The target was an isochorismatase-like domain-containing protein from Secundilactobacillus paracollinoides.

Target sequence: MPYQSTPWQLVAKLHVSSTDHRVRKTHADSFYKTDLAAILDELTISDIEICGAEVPFCVDATIKAGFDHGYRIWMVPGAVSMVAKAQPLIPEGTLLTHYARIWRDRFLTYVDE

Starting minibinder sequence: QPLFRYLSEEEAEEMEELLEEILEELGEEGFIWVSFPQPRPLDDGDGPPAFPQLIRAFPASLSDEEKAESLSLMRRIVEAMARRQ

The two are predicted to dock like this:
Amino acid sequence: MPYQSTPWQLVAKLHVSSTDHRVRKTHADSFYKTDLAAILDELTISDIEICGAEVPFCVDATIKAGFDHGYRIWMVPGAVSMVAKAQPLIPEGTLLTHYARIWRDRFLTYVDE
Amino acid sequence: QPLFRYLSEEEAEEMEELLEEILEELGEEGFIWVSFPQPRPLDDGDGPPAFPQLIRAFPASLSDEEKAESLSLMRRIVEAMARRQ
């Protein structure tokens, strides 16, 4: 089958629905014990863009697992968050900066803004 | 300002409707909504199942220009969703 057709035709044939686009997870790592990797592999995915919360838990775990699965990972700056604590050991802004420095150009590429 | 927070059930439904509307407008493709019931150690779990992750997936056959356009659109989607919070 020629690849001259875009992959959009394959996605359209799969009848996009909310259930087809949903993965339920039970752990911080979105790949662990879920259908996520199988879905991505069936659709021949090479790149993923990740947004969400919380930075030190679900976001960090999913980024590193996705990297280890071989995906190229992208992120919009500021598309991540964490729950504010009343008496944090480390200020929230410092943690956000710390994780961004770990991720940049080692695990993901930021989308220019 | 962080773009994502925990959402009420109504807010989550509105964001899903917005995402579906955008997918119809584009005629495709590749969004995966990852949901996780948020355990809150200090809460009785009375918030709706907010989930913190949206994954945009890109097929390997996209050209570099097609990927760049899709990434630009994702920024608009994320910003639009953040404004509704």

Every structure and outcome here reflects a computed view of the interface, not a laboratory measurement.

The first mutant, E29V+Q53H+A57I, was predicted to bind about as well as the starting design, which remained the baseline. Binder Q53 had hydrogen-bonded to target S30, T62 and the C58 backbone, whereas histidine simply rested against C58 and V59. Binder V29 only grazed target V11, and binder I57 met target I45 as alanine had. New packing may have offset the lost hydrogen bonds.

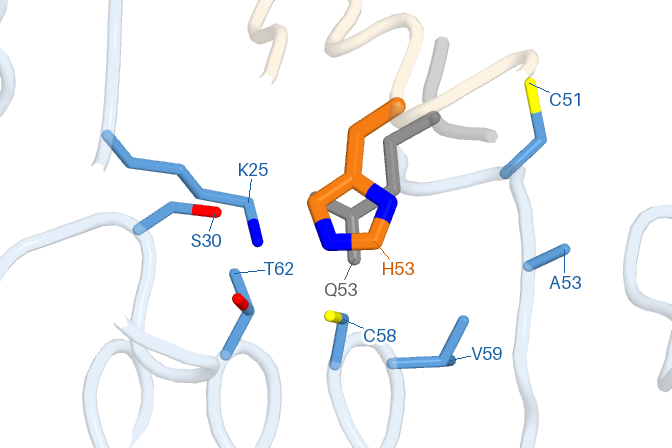
Q53H near target S30, C58, V59 and T62, with the old side chain gray, the new one orange and target residues blue. These views use one predicted model apiece and draw its polar contacts as dashes; the description keeps to bonds found in a majority of the models.

Engineered into the baseline, P2R+F36Y+R75Q greatly tightened predicted binding, and all three mutations were carried forward. Binder Y36 stayed against target K25 and T26, left H27 and C58, and gained a hydrogen bond to the T26 backbone. Binder positions 2 and 75 let go of target S81, V76 and D112. The binder settled into a new pose in which its E9 and E16 formed salt bridges with target R24. That charge pairing plausibly helped, though no single mutation could be credited.

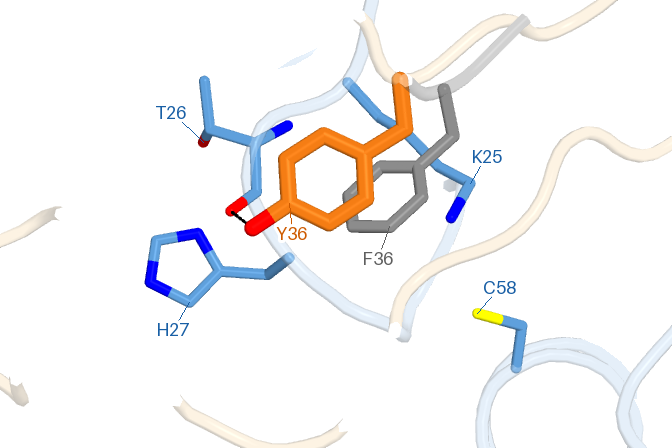
F36Y beside target K25, T26, H27 and C58.

L71K, when placed in this new baseline, shifted modelled binding very unfavorably. The leucine had packed against target E49, V76 and V111, while lysine found no lasting partner. The binder moved, breaking the bridge from its E9 to target R24. A charged side chain probably suited the two nonpolar valines poorly.

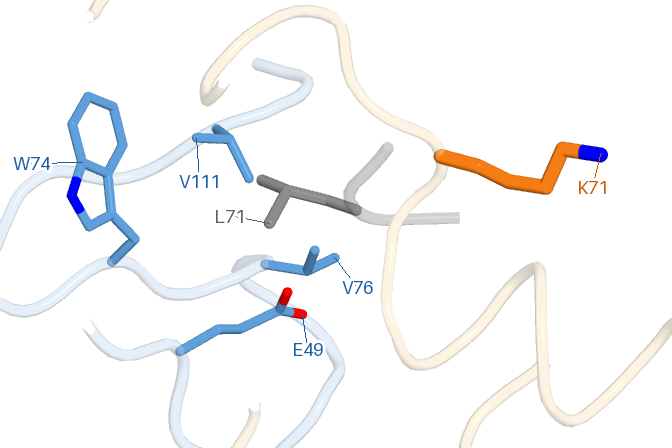
L71K with target E49, W74, V76 and V111.

For Q53I, the computed outcome against the baseline was strongly negative. Glutamine had touched target C58 and hydrogen-bonded to the backbone of target A53. Isoleucine lay against target C58 and V59 without that bond, and the pose changed. Since histidine had been tolerated in the first mutant with similar packing, the site may prefer a polar side chain or accommodate a β-branched one badly.

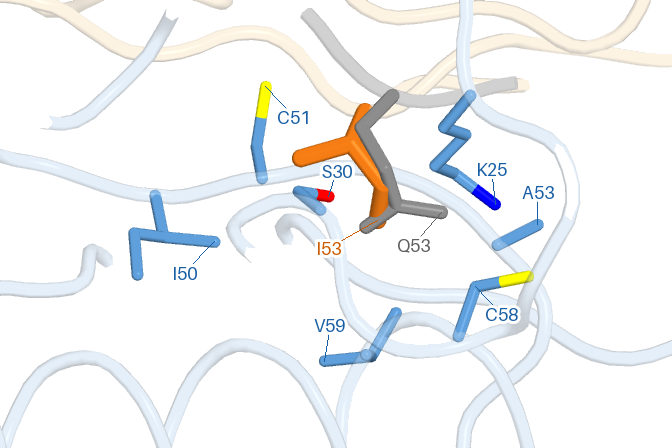
Q53I among target A53, C58 and V59.

The Y36K mutant's predicted affinity increased, and it became the baseline. Like tyrosine, lysine lay against target K25 and T26 and hydrogen-bonded to the T26 backbone. An aromatic ring was apparently unnecessary here, but these unchanged contacts did not explain the gain.

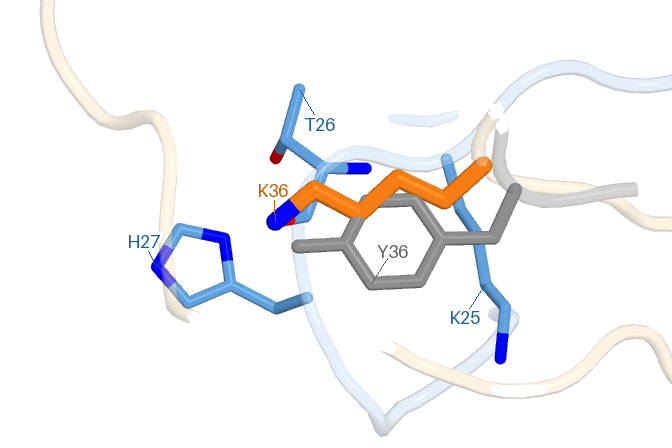
Y36K next to target K25, T26 and H27.

L3F, compared with the K36 baseline, was predicted to reduce affinity sharply. Leucine had made no stable contact, and phenylalanine only brushed target G78, V80 and E113. The binder nevertheless shifted, and its E9 and E16 lost their bridges to target R24. The cost seemed to arise away from the mutation itself.

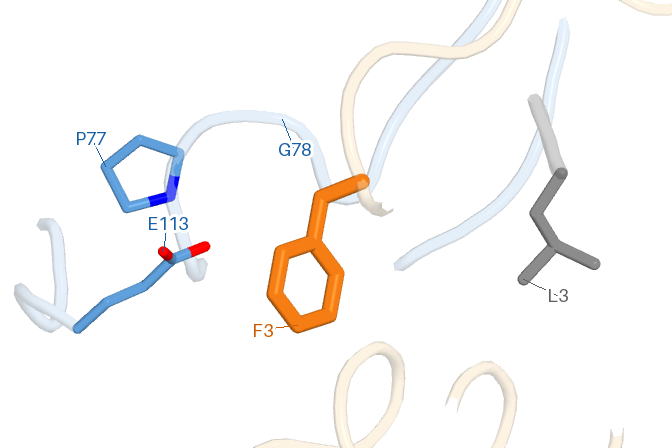
L3F near target P77, G78 and E113, with the old binder laid onto the new pose.

Introduced together, L3F+A12V+L71K greatly loosened modelled binding. Binder F3 skimmed target G78, and binder V12 lost alanine's faint contact with target R24. This time binder K71 kept target V76 and formed a salt bridge with D112, but left E49 and V111. The new bridge evidently did not compensate for a displaced pose that separated binder E9 from target R24.

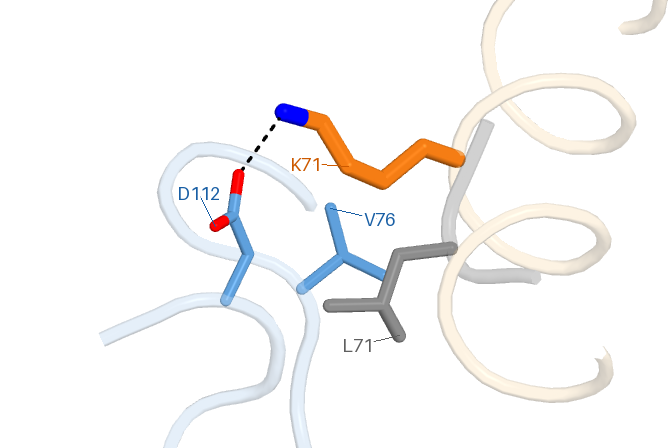
L71K beside target V76 and D112, with the old binder overlaid on the new pose.

L3F+A57I+Q75R, when placed in the baseline, moved predicted binding far in the unfavorable direction. Binder F3 had no steady partner, and binder I57 retained the contact with target I45. The restored arginine paired with target D112, while the bridges to target R24 disappeared. It may have drawn the binder away, but L3F alone had already produced a large loss.

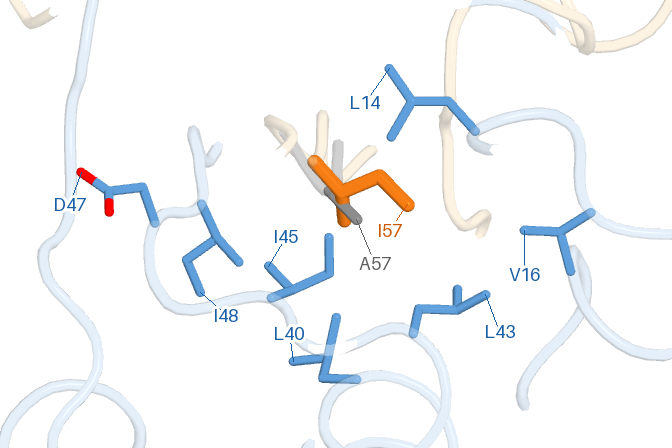
A57I among target L40, L43, I45 and I48.

The computed result for W33Q+Q53I+F58M was far below the baseline. Binder Q33 preserved the backbone hydrogen bonds to target H21 and V23, which need no particular side chain. Binder I53 again gave up the bond to target A53, and binder M58 kept target D47, I48 and E49 but no longer reached W74. Q53I could have accounted for the loss, leaving the other two mutations hard to judge.

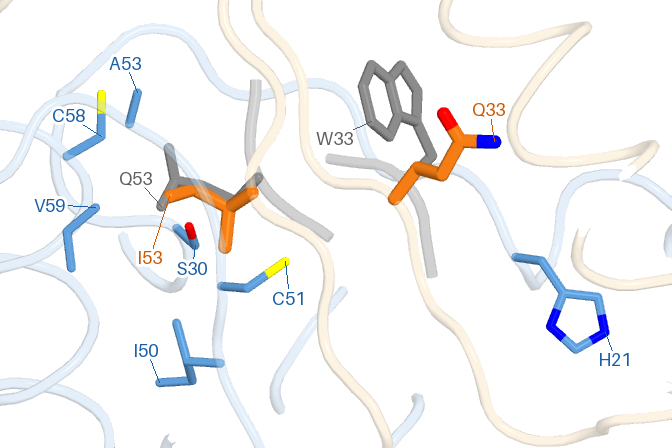
Q53I and W33Q with target H21, A53, C58 and V59.

When L71K was tried alone in the K36 baseline, expected affinity decreased steeply. Leucine's packing with target E49, V76 and V111 vanished, lysine made no firm contact in its place, and the pose shifted. The apparent need for a hydrophobic residue therefore held with either tyrosine or lysine at binder position 36.

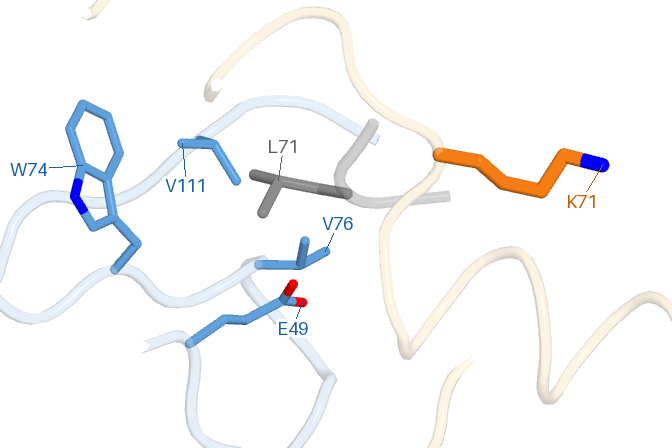
L71K near target E49, W74, V76 and V111.

R56N was predicted to give much lower affinity than the baseline. On the binder's second strand, asparagine kept arginine's backbone pairing with target E49 and added another hydrogen bond to it. However, the binder moved, and its first helix lost contacts with target H21 and R24. Removing a positive charge near the acidic E49 may have mattered, although the local contacts did not establish a cause.

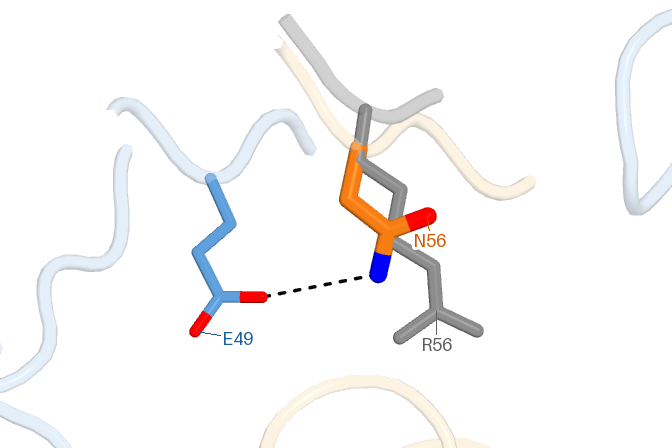
R56N beside target E49.

Built into the baseline, L19K+P52S+S61G markedly weakened predicted binding. Binder L19 had leaned on target H21, whereas lysine turned to target L14 and D20. Binder S52 gained a backbone hydrogen bond to target A53, which proline had scarcely reached, and binder position 61 stayed free. Salt bridges to target R22 and R24 were lost, suggesting that the new polar contacts were worth less than the old placement of the helix.

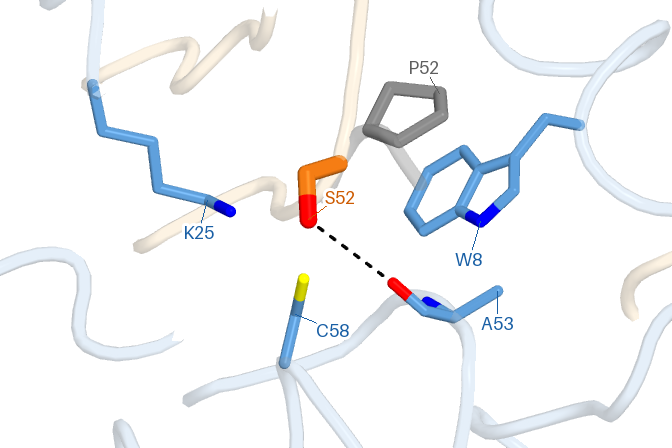
P52S with target W8, K25, A53 and C58.

W33F+S35L+R56G, when added to the baseline, caused a large unfavorable shift in modelled binding. Binder W33 and S35 had paired through their backbones with target H21, V23 and K25. Their replacements made packing contacts instead, with phenylalanine reaching target I39, L40 and L43, while binder V34 took over the bonds to target H21 and V23. The strand thus appeared to have slipped by one residue. Binder G56 remained paired with target E49.

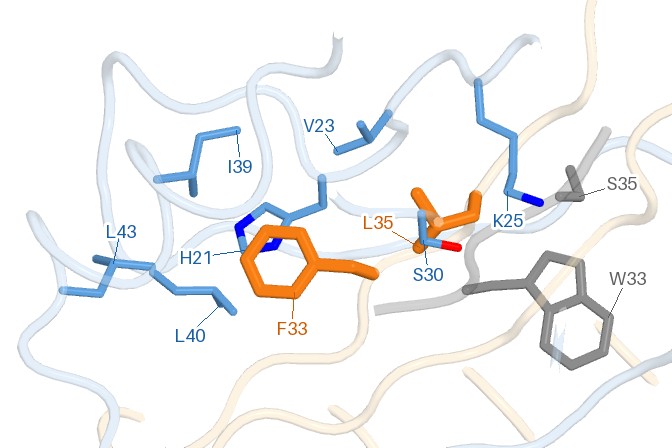
W33F and S35L near target H21, V23, K25 and L40, with the old binder laid onto the new pose.

For E16D+F51L+P59Y, the computed outcome was strongly negative, and no reliable bound arrangement emerged. In the baseline, binder E16 had bridged target R22 and R24, binder F51 had covered target A53, E54 and V83, and binder P59 had no persistent contact. Aspartate's shorter reach and the loss of the aromatic ring at position 51 were plausible causes, but neither could be checked against new contacts.

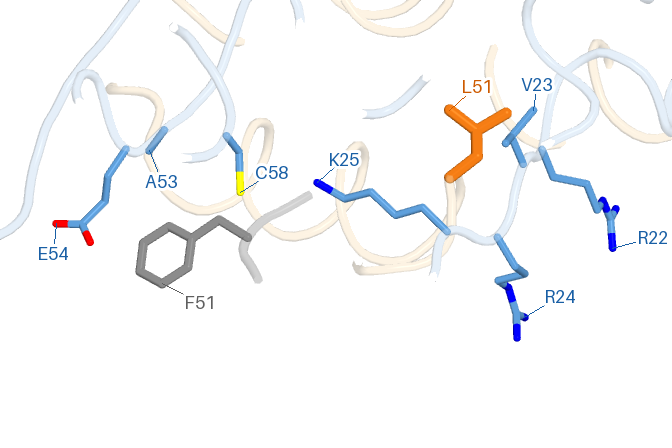
F51L near target K25, A53 and E54, with the mutant laid onto the earlier design's pose.

The M74F mutant's predicted affinity fell substantially. Phenylalanine touched target E49 and C51, just as methionine had, yet the binder shifted and lost its bridges to target R24. The local partners offered no explanation, though a rigid ring may have fitted less easily than a flexible chain.

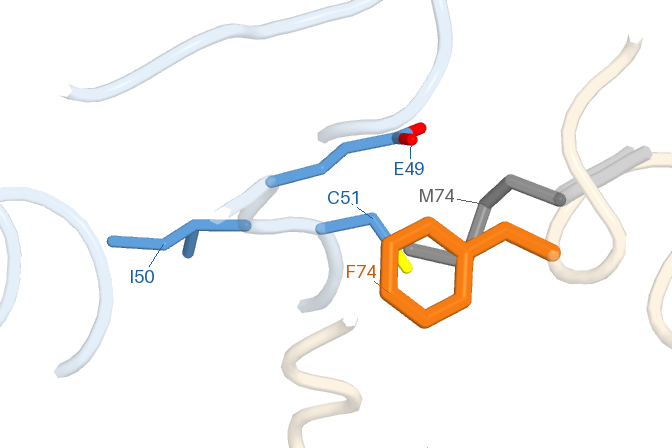
M74F against target E49, I50 and C51.

E20N+S35G+F58L, compared with the baseline, was predicted to reduce affinity greatly. Binder position 20 exchanged target H21 and a salt bridge with R22 for target S17. Binder G35 lost the backbone bond to target K25, and binder W33 came unpaired too, perhaps because glycine made the strand more flexible. Binder L58 gained a backbone bond to target S46 but packed only against D47, giving up I48, E49 and W74.

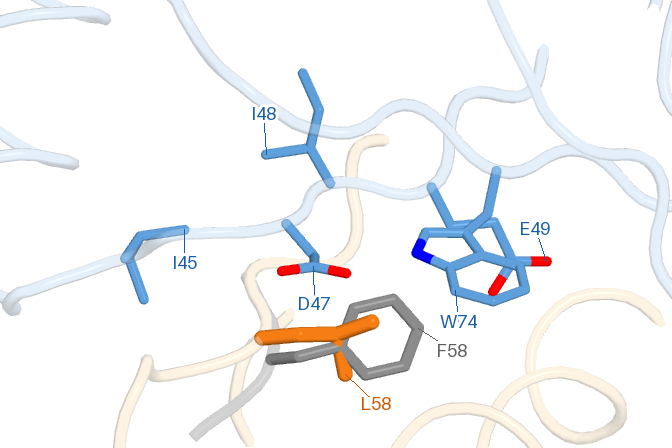
F58L among target D47, I48, E49 and W74.

Engineered alone into the K36 baseline, Q53I severely loosened modelled binding. Isoleucine once more traded the hydrogen bond to target A53 for contact with V59, and the binder's first helix lost contacts with target H21, R22 and R24. Extra hydrophobic packing again seemed a poor substitute for glutamine.

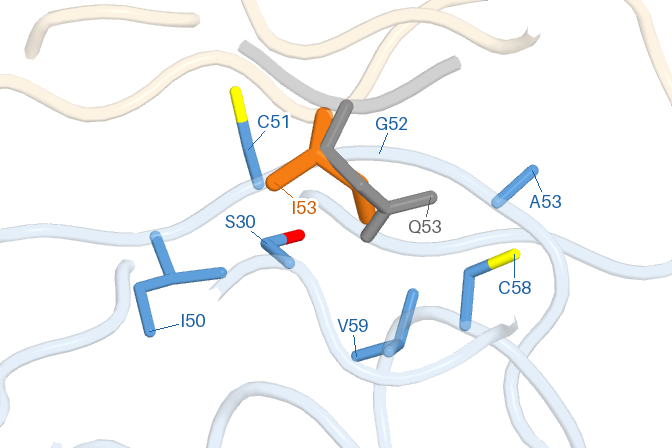
Q53I with target S30, A53, C58 and V59.

The best design overall was the K36 baseline, which carried P2R+F36K+R75Q relative to the start and was predicted to bind far better than it.

Final sequence: QRLFRYLSEEEAEEMEELLEEILEELGEEGFIWVSKPQPRPLDDGDGPPAFPQLIRAFPASLSDEEKAESLSLMQRIVEAMARRQ

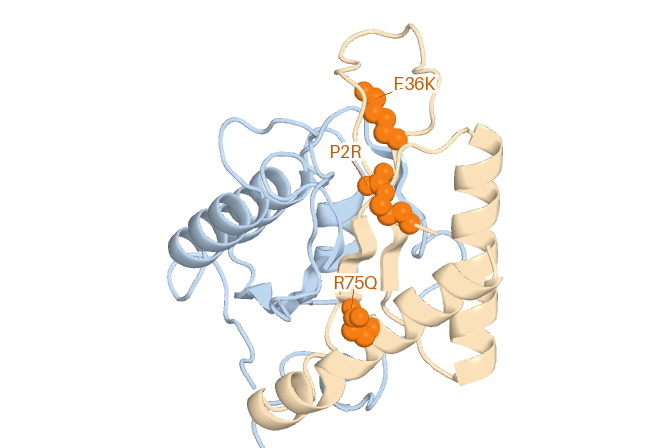
The whole final complex, with the target pale blue, the binder pale orange and side chains that differ from the start as orange spheres.

The predictions favored a binder that paired two strands with the target's backbone: binder W33 and S35 with target H21, V23 and K25, and binder L54, R56 and the adjoining F58 with target C51, E49 and D47. They also favored glutamates at binder positions 9, 16 and 20, facing target R22 and R24. The bridge from binder E9 to target R24 disappeared in most of the mutants predicted to be weaker.

Single mutations supported lysine over tyrosine at binder position 36, polar glutamine at 53, arginine at 56, hydrophobic leucine at 71 and flexible methionine at 74. Leucine at 19 and aromatic rings at 51 and 58 also looked useful, though they were changed only in combinations. The predictions argued against lysine at 71, isoleucine at 53, asparagine at 56 and phenylalanine at 3 or 74, and more generally against gaining a local contact at the expense of the strand pairing or the acidic helix's hold on the target's arginines.